# Nanobody substitutions against an Actinomycetes alpha-amylase

Our target is alpha-amylase from Actinomycetes, possibly a single domain of it: MTTTRRVLTGLAAAGLVISVLGTGSAGAATKGKIYISNNCGKAVSTTIHLTNGSMIAGTGAAPAGSYFGYPVNPGTYQVRVPAGNRNVTILDLGSKAHTAVVRAC

Our starting nanobody, numbered sequentially along the chain, is: EVQLVESGGGLVQPGRSLTLSCAASGFTSSDMEMGWYRQAPGKQRELVAAIILDETFYADSVKGRFTISRDNAKNSIYLQMNSLRPEDTALYYCAREKDDNDDWGDYVWGQGTQVTVSS

The predicted pose of the binder on its target:
């Protein structure tokens, strides 16, 4: 089995937040999505951090070939993967979720 | 309301090929995860293949034999199944991630299309 999926709820994003005052909604802004693809051929651990270093998500030892998605507020995140740290910026696209895919290797 | 309709299943001999199709009504975007799952009698539903943007993922048991693809203009995904084996016999479901932030991690499922591989 090389593919797994899980949902993690993150902490409030540290990053650019574009607020729109409008009619009536108490709901959260449209979240974006960060997917991490384990293309390393072996099990690896990956984490997502706020720019202040706080971890908001992690996989533990995720199997080879697996992928995971994390809903996040718009903002900038550091994704820590075996290939090195990656800065990922999730934009507020209004009603459309901004999706990014980060390869672990 | 999004509905997923699978087609293309059937009874085939080992070694043959089939192409499954899944048409989605309603909005679908390449940013949404879509995929194929299968369930054999008495077994748990398992991932076969998934596609997100232009990234594809496959179960080990089907790598090199099955190919997932997406046609965004038709709101459809496909599963090309080559070199079919009796163990590929299952009900094949199309799935799309839900587009509601509060339902993240849940899927919309089709009703399934049966694939039976037998000599």
């Amino acid at each position: 089995m090389t593919t797994t999926r899980r949902v993690l709820t993150g902490l409030a994003a540290a990053g650019l937040v574009i607020s729109v005052l409008g009619t009536g909604s108490a709901g959260a802004a449209t979240k974006g999505k960060i997917y991490i693809s384990n293309n390393c051929g072996k099990a690896v651990s990956t984490t997502i951090h706020l720019t202040n270093g706080s971890m908001i998500a992690g996989t533990g030892a995720a199997p080879a070939g697996s992928y995971f998605g994390y809903p996040v507020n718009p903002g900038t995140y550091q994704v820590r993967v075996p290939a090195g740290n990656r800065n990922v910026t999730i934009l507020d696209l209004g009603s459309k979720a901004h999706t990014a895919v980060v390869r672990a290797c | 309301e999004v509905q997923l309709v699978e087609s293309g299943g059937g009874l085939v001999q080992p070694g043959r090929s089939l192409t499954l199709s899944c048409a989605a009504s309603g909005f679908t975007s390449s940013d949404m995860e879509m995929g194929w799952y299968r369930q054999a009698p008495g077994k748990q539903r398992e991932l076969v293949a998934a596609i997100i943007l232009d990234e594809t993922f496959y179960a080990d048991s089907v790598k090199g034999r099955f190919t997932i693809s997406r046609d965004n203009a038709k709101n459809s995904i496909y599963l090309q199944m080559n070199s079919l084996r009796p163990e590929d016999t299952a009900l094949y479901y199309c799935a799309r991630e839900k587009d509601d932030n509060d339902d993240w991690g849940d899927y919309v499922w089709g009703q399934g299309t049966q694939v039976t591989v037998s000599s």

Every structure and binding outcome here is a computational estimate, and none has been measured.

## E to Y at position 55, G to W at position 105

When we model these two substitutions, the complex is destabilized, with no dependable pose. In the starting design, our incumbent, E55 of CDR2 lies against target V101 and forms a salt bridge with target R103, while G105 of CDR3 only grazes the target. Losing the charge could hurt, and so could the added bulk.

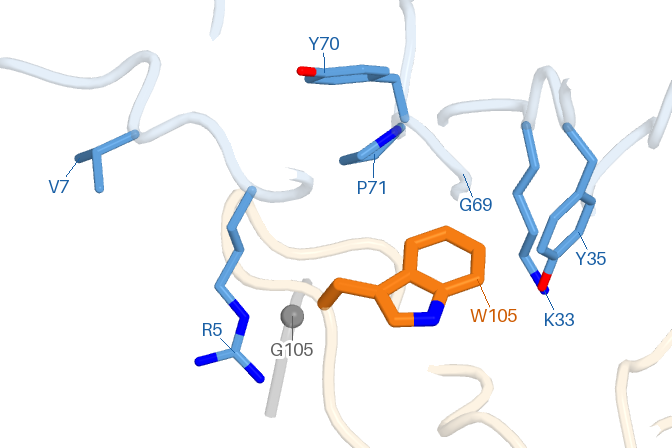
G to W at position 105 near target R5, V7 and P71, with the old side chain gray, the new one orange and target residues blue. The close-ups each come from a single predicted structure, whose polar contacts are dashed; the text follows the consensus of the predictions, so the two can differ.

## F to S at position 57

After this CDR2 substitution, predicted affinity is lower. Binder F57 rests on target S37 and Y67, and the serine mutant cannot be placed reliably. A small polar side chain probably offers too little nonpolar surface to that tyrosine.

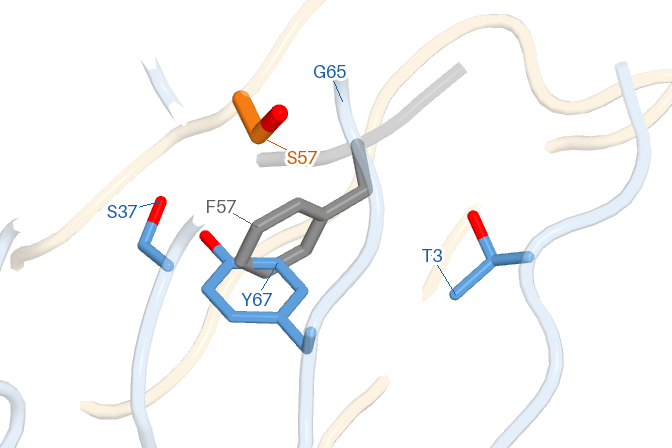
F to S at position 57, beside target S37 and Y67.

## I to M at position 52, E to W at position 55

According to the structural model, this CDR2 pair decreases binding and leaves the pose uncertain. Binder I52 sits against two target tyrosines, Y35 and Y67. Methionine is more flexible, and tryptophan cannot replace the salt bridge to target R103, so either could be responsible.

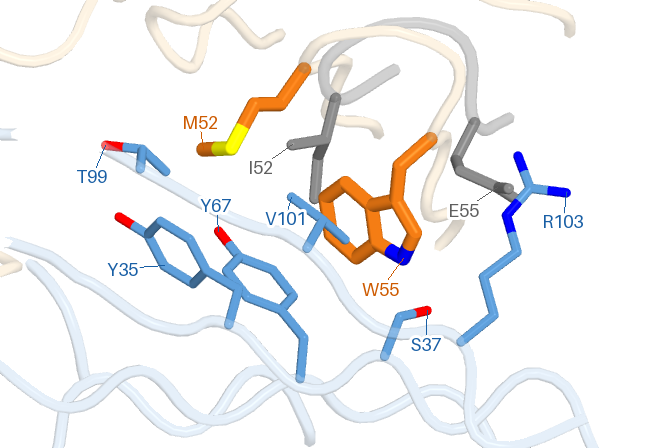
I to M at position 52 and E to W at position 55, with target Y35, Y67 and R103.

## E to R at position 33, F to Y at position 57

Modeling this mutant gives a less stable complex with no clear pose. E33, in the binder's CDR1, touches target Y67 and hydrogen-bonds to it. Arginine reverses that residue's charge, while tyrosine adds a hydroxyl at binder position 57. Two partners of target Y67 change together, and we cannot separate their effects.

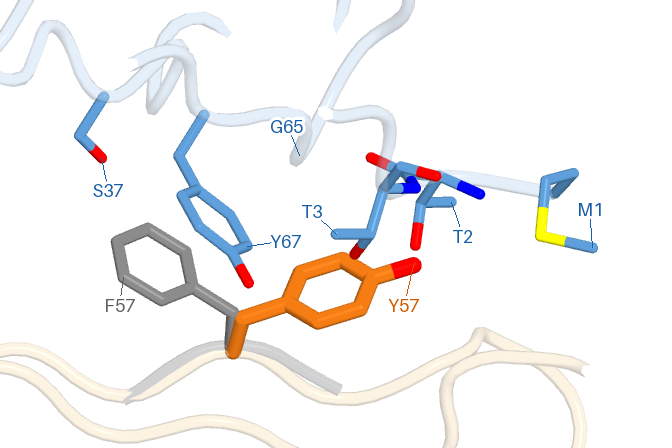
F to Y at position 57, overlaid on the earlier design's pose near target S37 and Y67.

## I to E at position 52

With glutamate here, expected affinity drops, and no convincing pose emerges. The substitution puts a charge where isoleucine meets the rings of target Y35 and Y67. Burying a carboxylate is costly, which plausibly explains the loss.

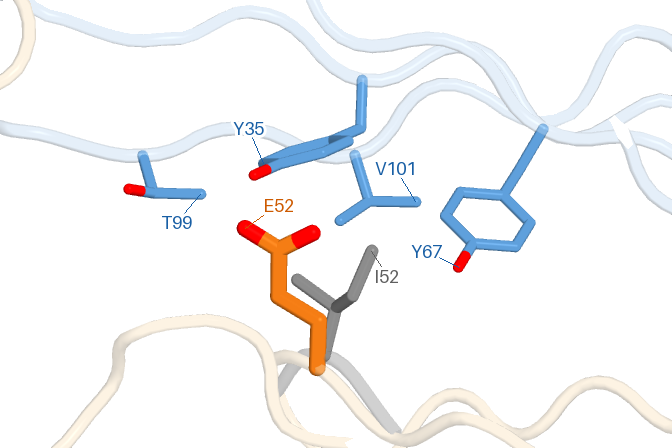
I to E at position 52, overlaid on the earlier design's pose by target Y35 and Y67.

## I to L at position 52

The model says leucine weakens binding too, again without a reliable pose. Leucine matches isoleucine in size and hydrophobicity but branches one carbon farther out. That suggests the fit against target Y35 and Y67 depends on shape as well.

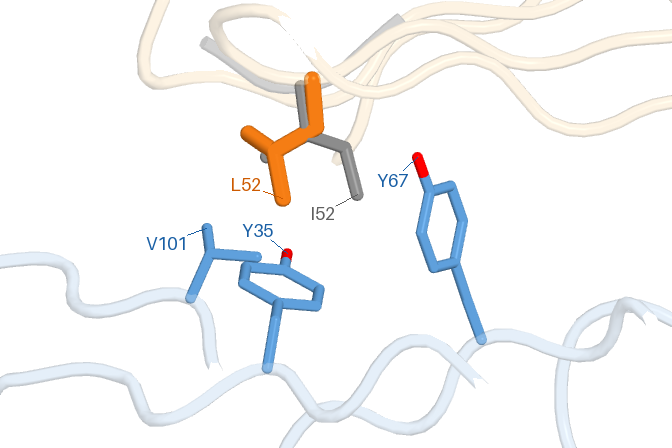
I to L at position 52, with target Y35, Y67 and V101.

## L to A at position 53, W to F at position 104

When both side chains shrink, the modeled complex is destabilized and its arrangement becomes doubtful. Binder L53, in CDR2, only brushes target T99 and V101, whereas W104, in CDR3, lies across target K33, G69 and P71. We might suspect the smaller ring, but this mutant does not isolate it.

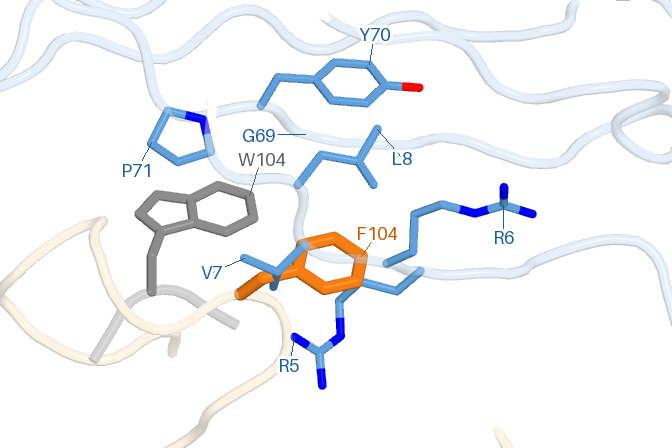
W to F at position 104, overlaid on the earlier design's pose near target G69 and P71.

## Y to L at position 58, G to V at position 105

After these substitutions, computed affinity is lower and the pose is unresolved. Binder Y58, in CDR2, scarcely reaches target T3, and binder G105 skims target R5 and V7. Such faint contacts do not explain the result.

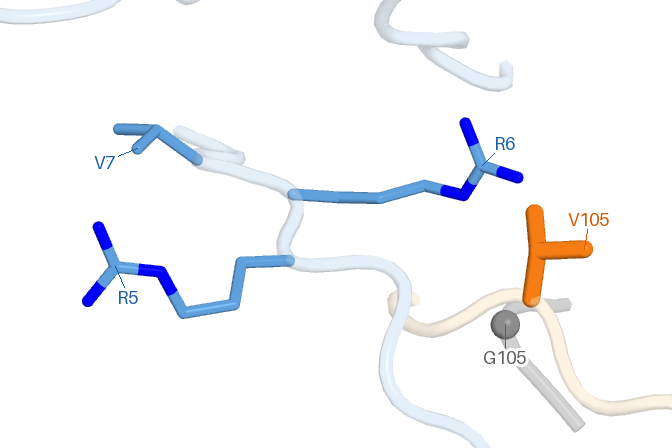
G to V at position 105, near target R5, R6 and V7.

## E to D at position 33, N to D at position 101

In the structural model, these two aspartates reduce binding and yield no trustworthy pose. The shorter acid at binder position 33 may miss its hydrogen bond to target Y67. Binder N101, in CDR3, touches target K31, where an acid looks reasonable, but its own effect is unknown.

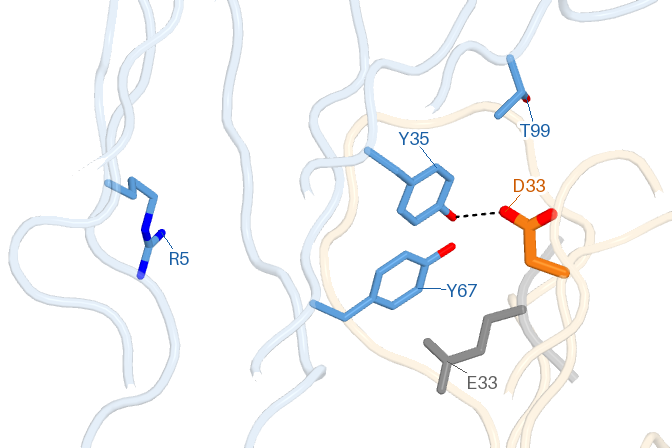
E to D at position 33, beside target Y35 and Y67.

## E to V at position 55

When valine is modeled here, the complex loses stability and has no settled pose. Valine could in principle contact target V101, but it cannot pair with the charge of target R103. Every mutant lacking binder E55 fares worse, and this single substitution is our cleanest hint that the salt bridge matters.

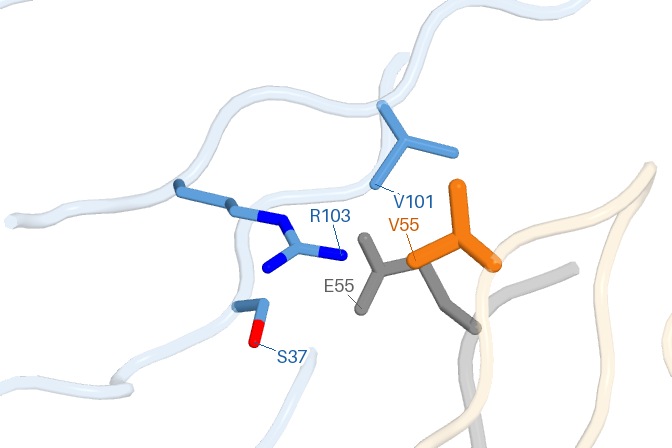
E to V at position 55, with target S37, V101 and R103.

## E to Q at position 55, W to V at position 104

Predicted affinity falls after this pair, and the binder's placement is unclear. Glutamine keeps glutamate's shape but drops the charge facing target R103. Valine removes the broad ring that covers target G69 and P71. Either loss could matter, and the starting design remains the incumbent.

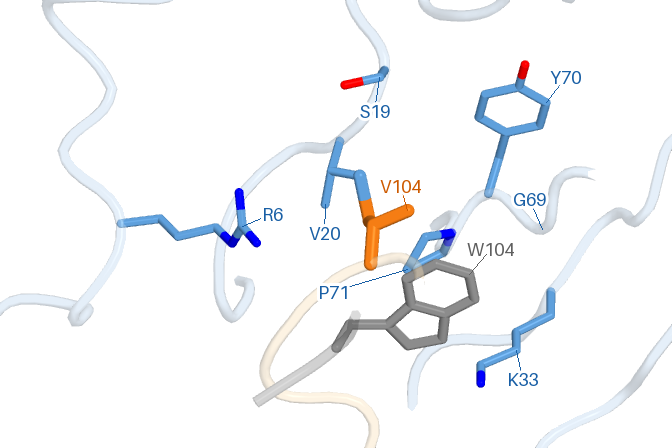
W to V at position 104, near target K33, G69 and P71.

## N to S at position 101

According to the model, this substitution increases binding. Asparagine leans on target K31, while serine only skims target K33 and P71, so we have to look elsewhere.

The whole pose shifts. In CDR1, S29 gains a hydrogen bond to the backbone of target A97, M32 settles against that alanine, and E33 reaches target Y35. Binder W104 leaves target K33 and P71 and now lies on target Y35, Y67, F68 and G69. The benefit probably comes from this reseating, and the mutant becomes our incumbent.

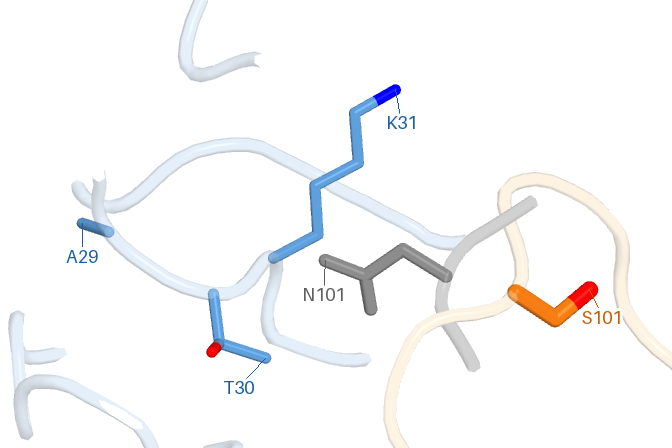
N to S at position 101, near target A29, T30 and K31.

## E to M at position 97, W to Y at position 104

When we model this CDR3 pair on the new incumbent, the complex is strongly destabilized. Binder E97 makes a salt bridge with target K33 and a hydrogen bond to target Y35. Methionine still touches the lysine but makes neither bond. Binder Y104 also covers less of the target than tryptophan does, so both substitutions may contribute.

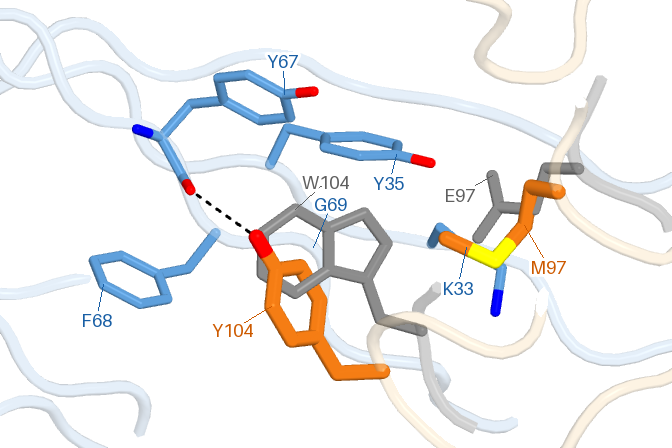
E to M at position 97 and W to Y at position 104, with target K33, Y35 and Y67.

## W to Y at position 104

After this substitution alone, predicted affinity is lower. Tyrosine keeps contact with target F68 and G69 and hydrogen-bonds to the backbone of target Y67, but gives up the packing against target Y35 and Y67. Binder M32 picks up target K33.

Tryptophan's broad surface seems worth more than those gains. Since the previous mutant falls further, methionine at position 97 appears to carry its own cost.

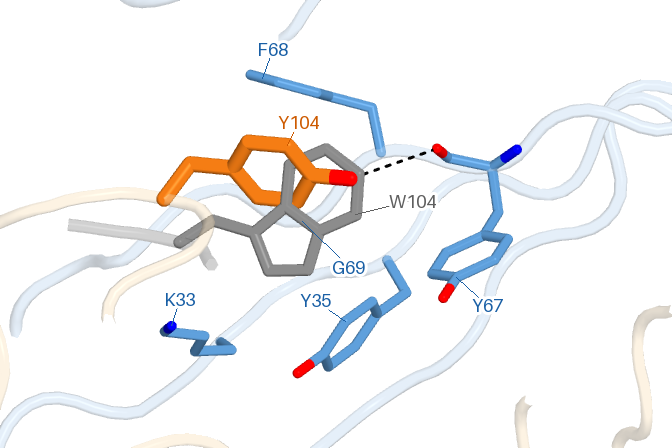
W to Y at position 104, with target Y35, Y67, F68 and G69.

## E to D at position 97

By the model's estimate, this substitution leaves binding about the same. Aspartate keeps the salt bridge to target K33 but loses the hydrogen bond to target Y35. The backbone of binder K98 gains a hydrogen bond to target K33, while binder S29 and M32 let go of target A97. The changes appear to cancel, and the incumbent keeps E97.

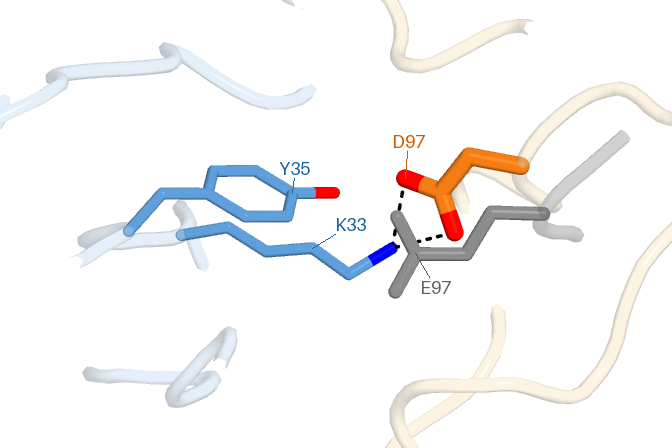
E to D at position 97, beside target K33 and Y35.

## S to D at position 30, D to Y at position 103

When these two are modeled, the complex is stabilized. In CDR1, S30 hardly reaches target K96, whereas D30 forms a salt bridge with it. In CDR3, position 103 only grazes target P71, before and after. The new charge pair is a plausible explanation, though neither substitution is tested alone. Both pass into the incumbent.

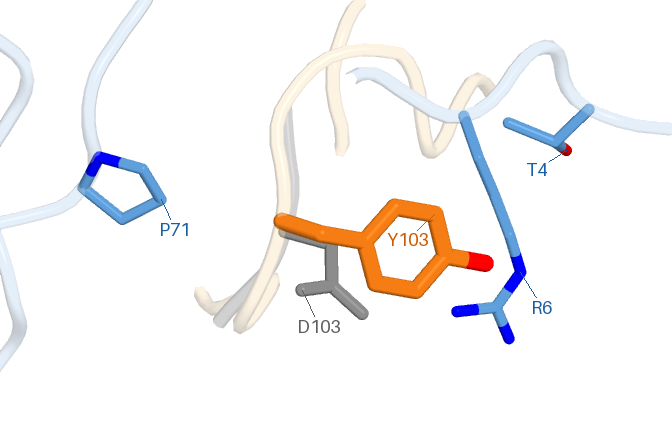
D to Y at position 103 near target T4, R6 and P71, with the old binder overlaid on the new pose.

## F to I at position 57, E to D at position 97

After this pair, predicted affinity is higher. Isoleucine stays against target Y67 but releases target S37, which binder E55 now touches and hydrogen-bonds to. This time binder D97 keeps both the salt bridge to target K33 and the hydrogen bond to target Y35.

Aspartate alone is neutral in the earlier background, but its contacts differ here, so we cannot simply credit isoleucine. We carry both forward.

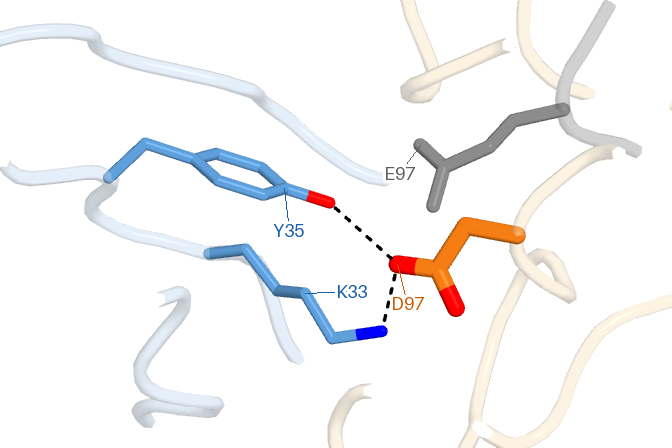
E to D at position 97 in the double mutant, with target K33 and Y35.

## I to T at position 57

According to the model, threonine sharply decreases binding, and no credible pose remains. It branches like isoleucine but is smaller and polar. Together with the serine result, this suggests that target Y67 needs a substantial nonpolar neighbor here. The incumbent keeps I57.

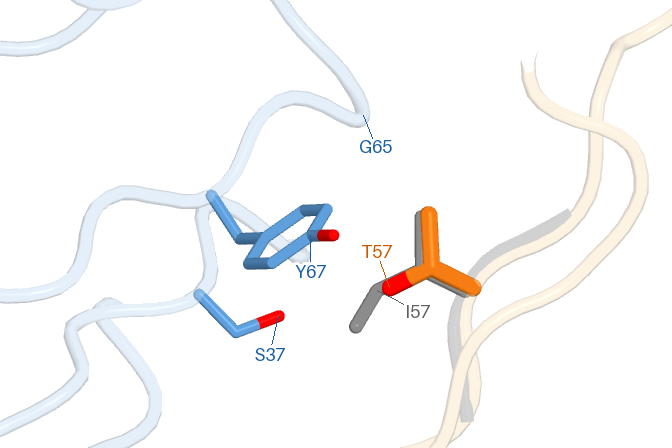
I to T at position 57, overlaid on the earlier design's pose near target S37 and Y67.

## M to T at position 32, I to H at position 52

Modeling this pair greatly destabilizes the complex and leaves its geometry undetermined. Binder M32 rests on target A97, and binder I52 nestles among target Y35, Y67 and V101. Both replacements bring polar groups to largely nonpolar contacts, which may explain the loss, though we cannot apportion it. Neither is kept.

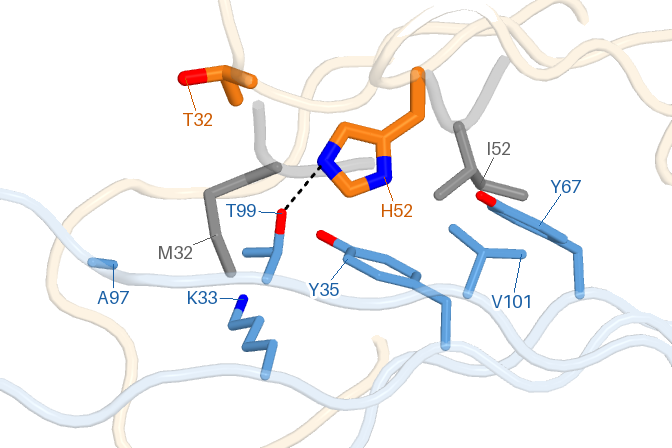
M to T at position 32 and I to H at position 52, with target Y35, Y67, A97 and V101.

## What this target wants from a binder

The best design of the series is our last incumbent: EVQLVESGGGLVQPGRSLTLSCAASGFTSDDMEMGWYRQAPGKQRELVAAIILDETIYADSVKGRFTISRDNAKNSIYLQMNSLRPEDTALYYCARDKDDSDYWGDYVWGQGTQVTVSS

It differs from the start by carrying D30, I57, D97, S101 and Y103. Its predicted binding is far better, and its modeled interface is moderately confident.

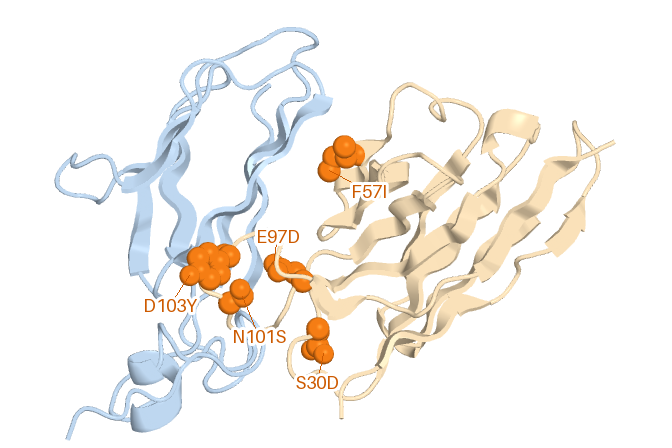
The whole final complex, with the target pale blue, the binder pale orange and side chains that differ from the start as orange spheres.

The predictions favor a closely fitted center around target Y35 and Y67. On the binder, that means isoleucine at 52, a sizable nonpolar residue such as isoleucine at 57, and E33 hydrogen-bonding to both tyrosines. Tryptophan at 104 supplies a broad ring over target Y67, F68 and G69.

Around that center, they favor acids facing the target's positive charges. Binder E55 pairs with target R103, either acid at 97 with target K33, D30 with target K96, and D102, which is never varied, with target K31. Serine at binder position 101 favors the pose that brings CDR1 against target A97.

What the predictions discourage is putting polar side chains at binder positions 52 or 57, changing the branching at 52, shrinking the ring at 104, or removing the negative charge at 55 or 97.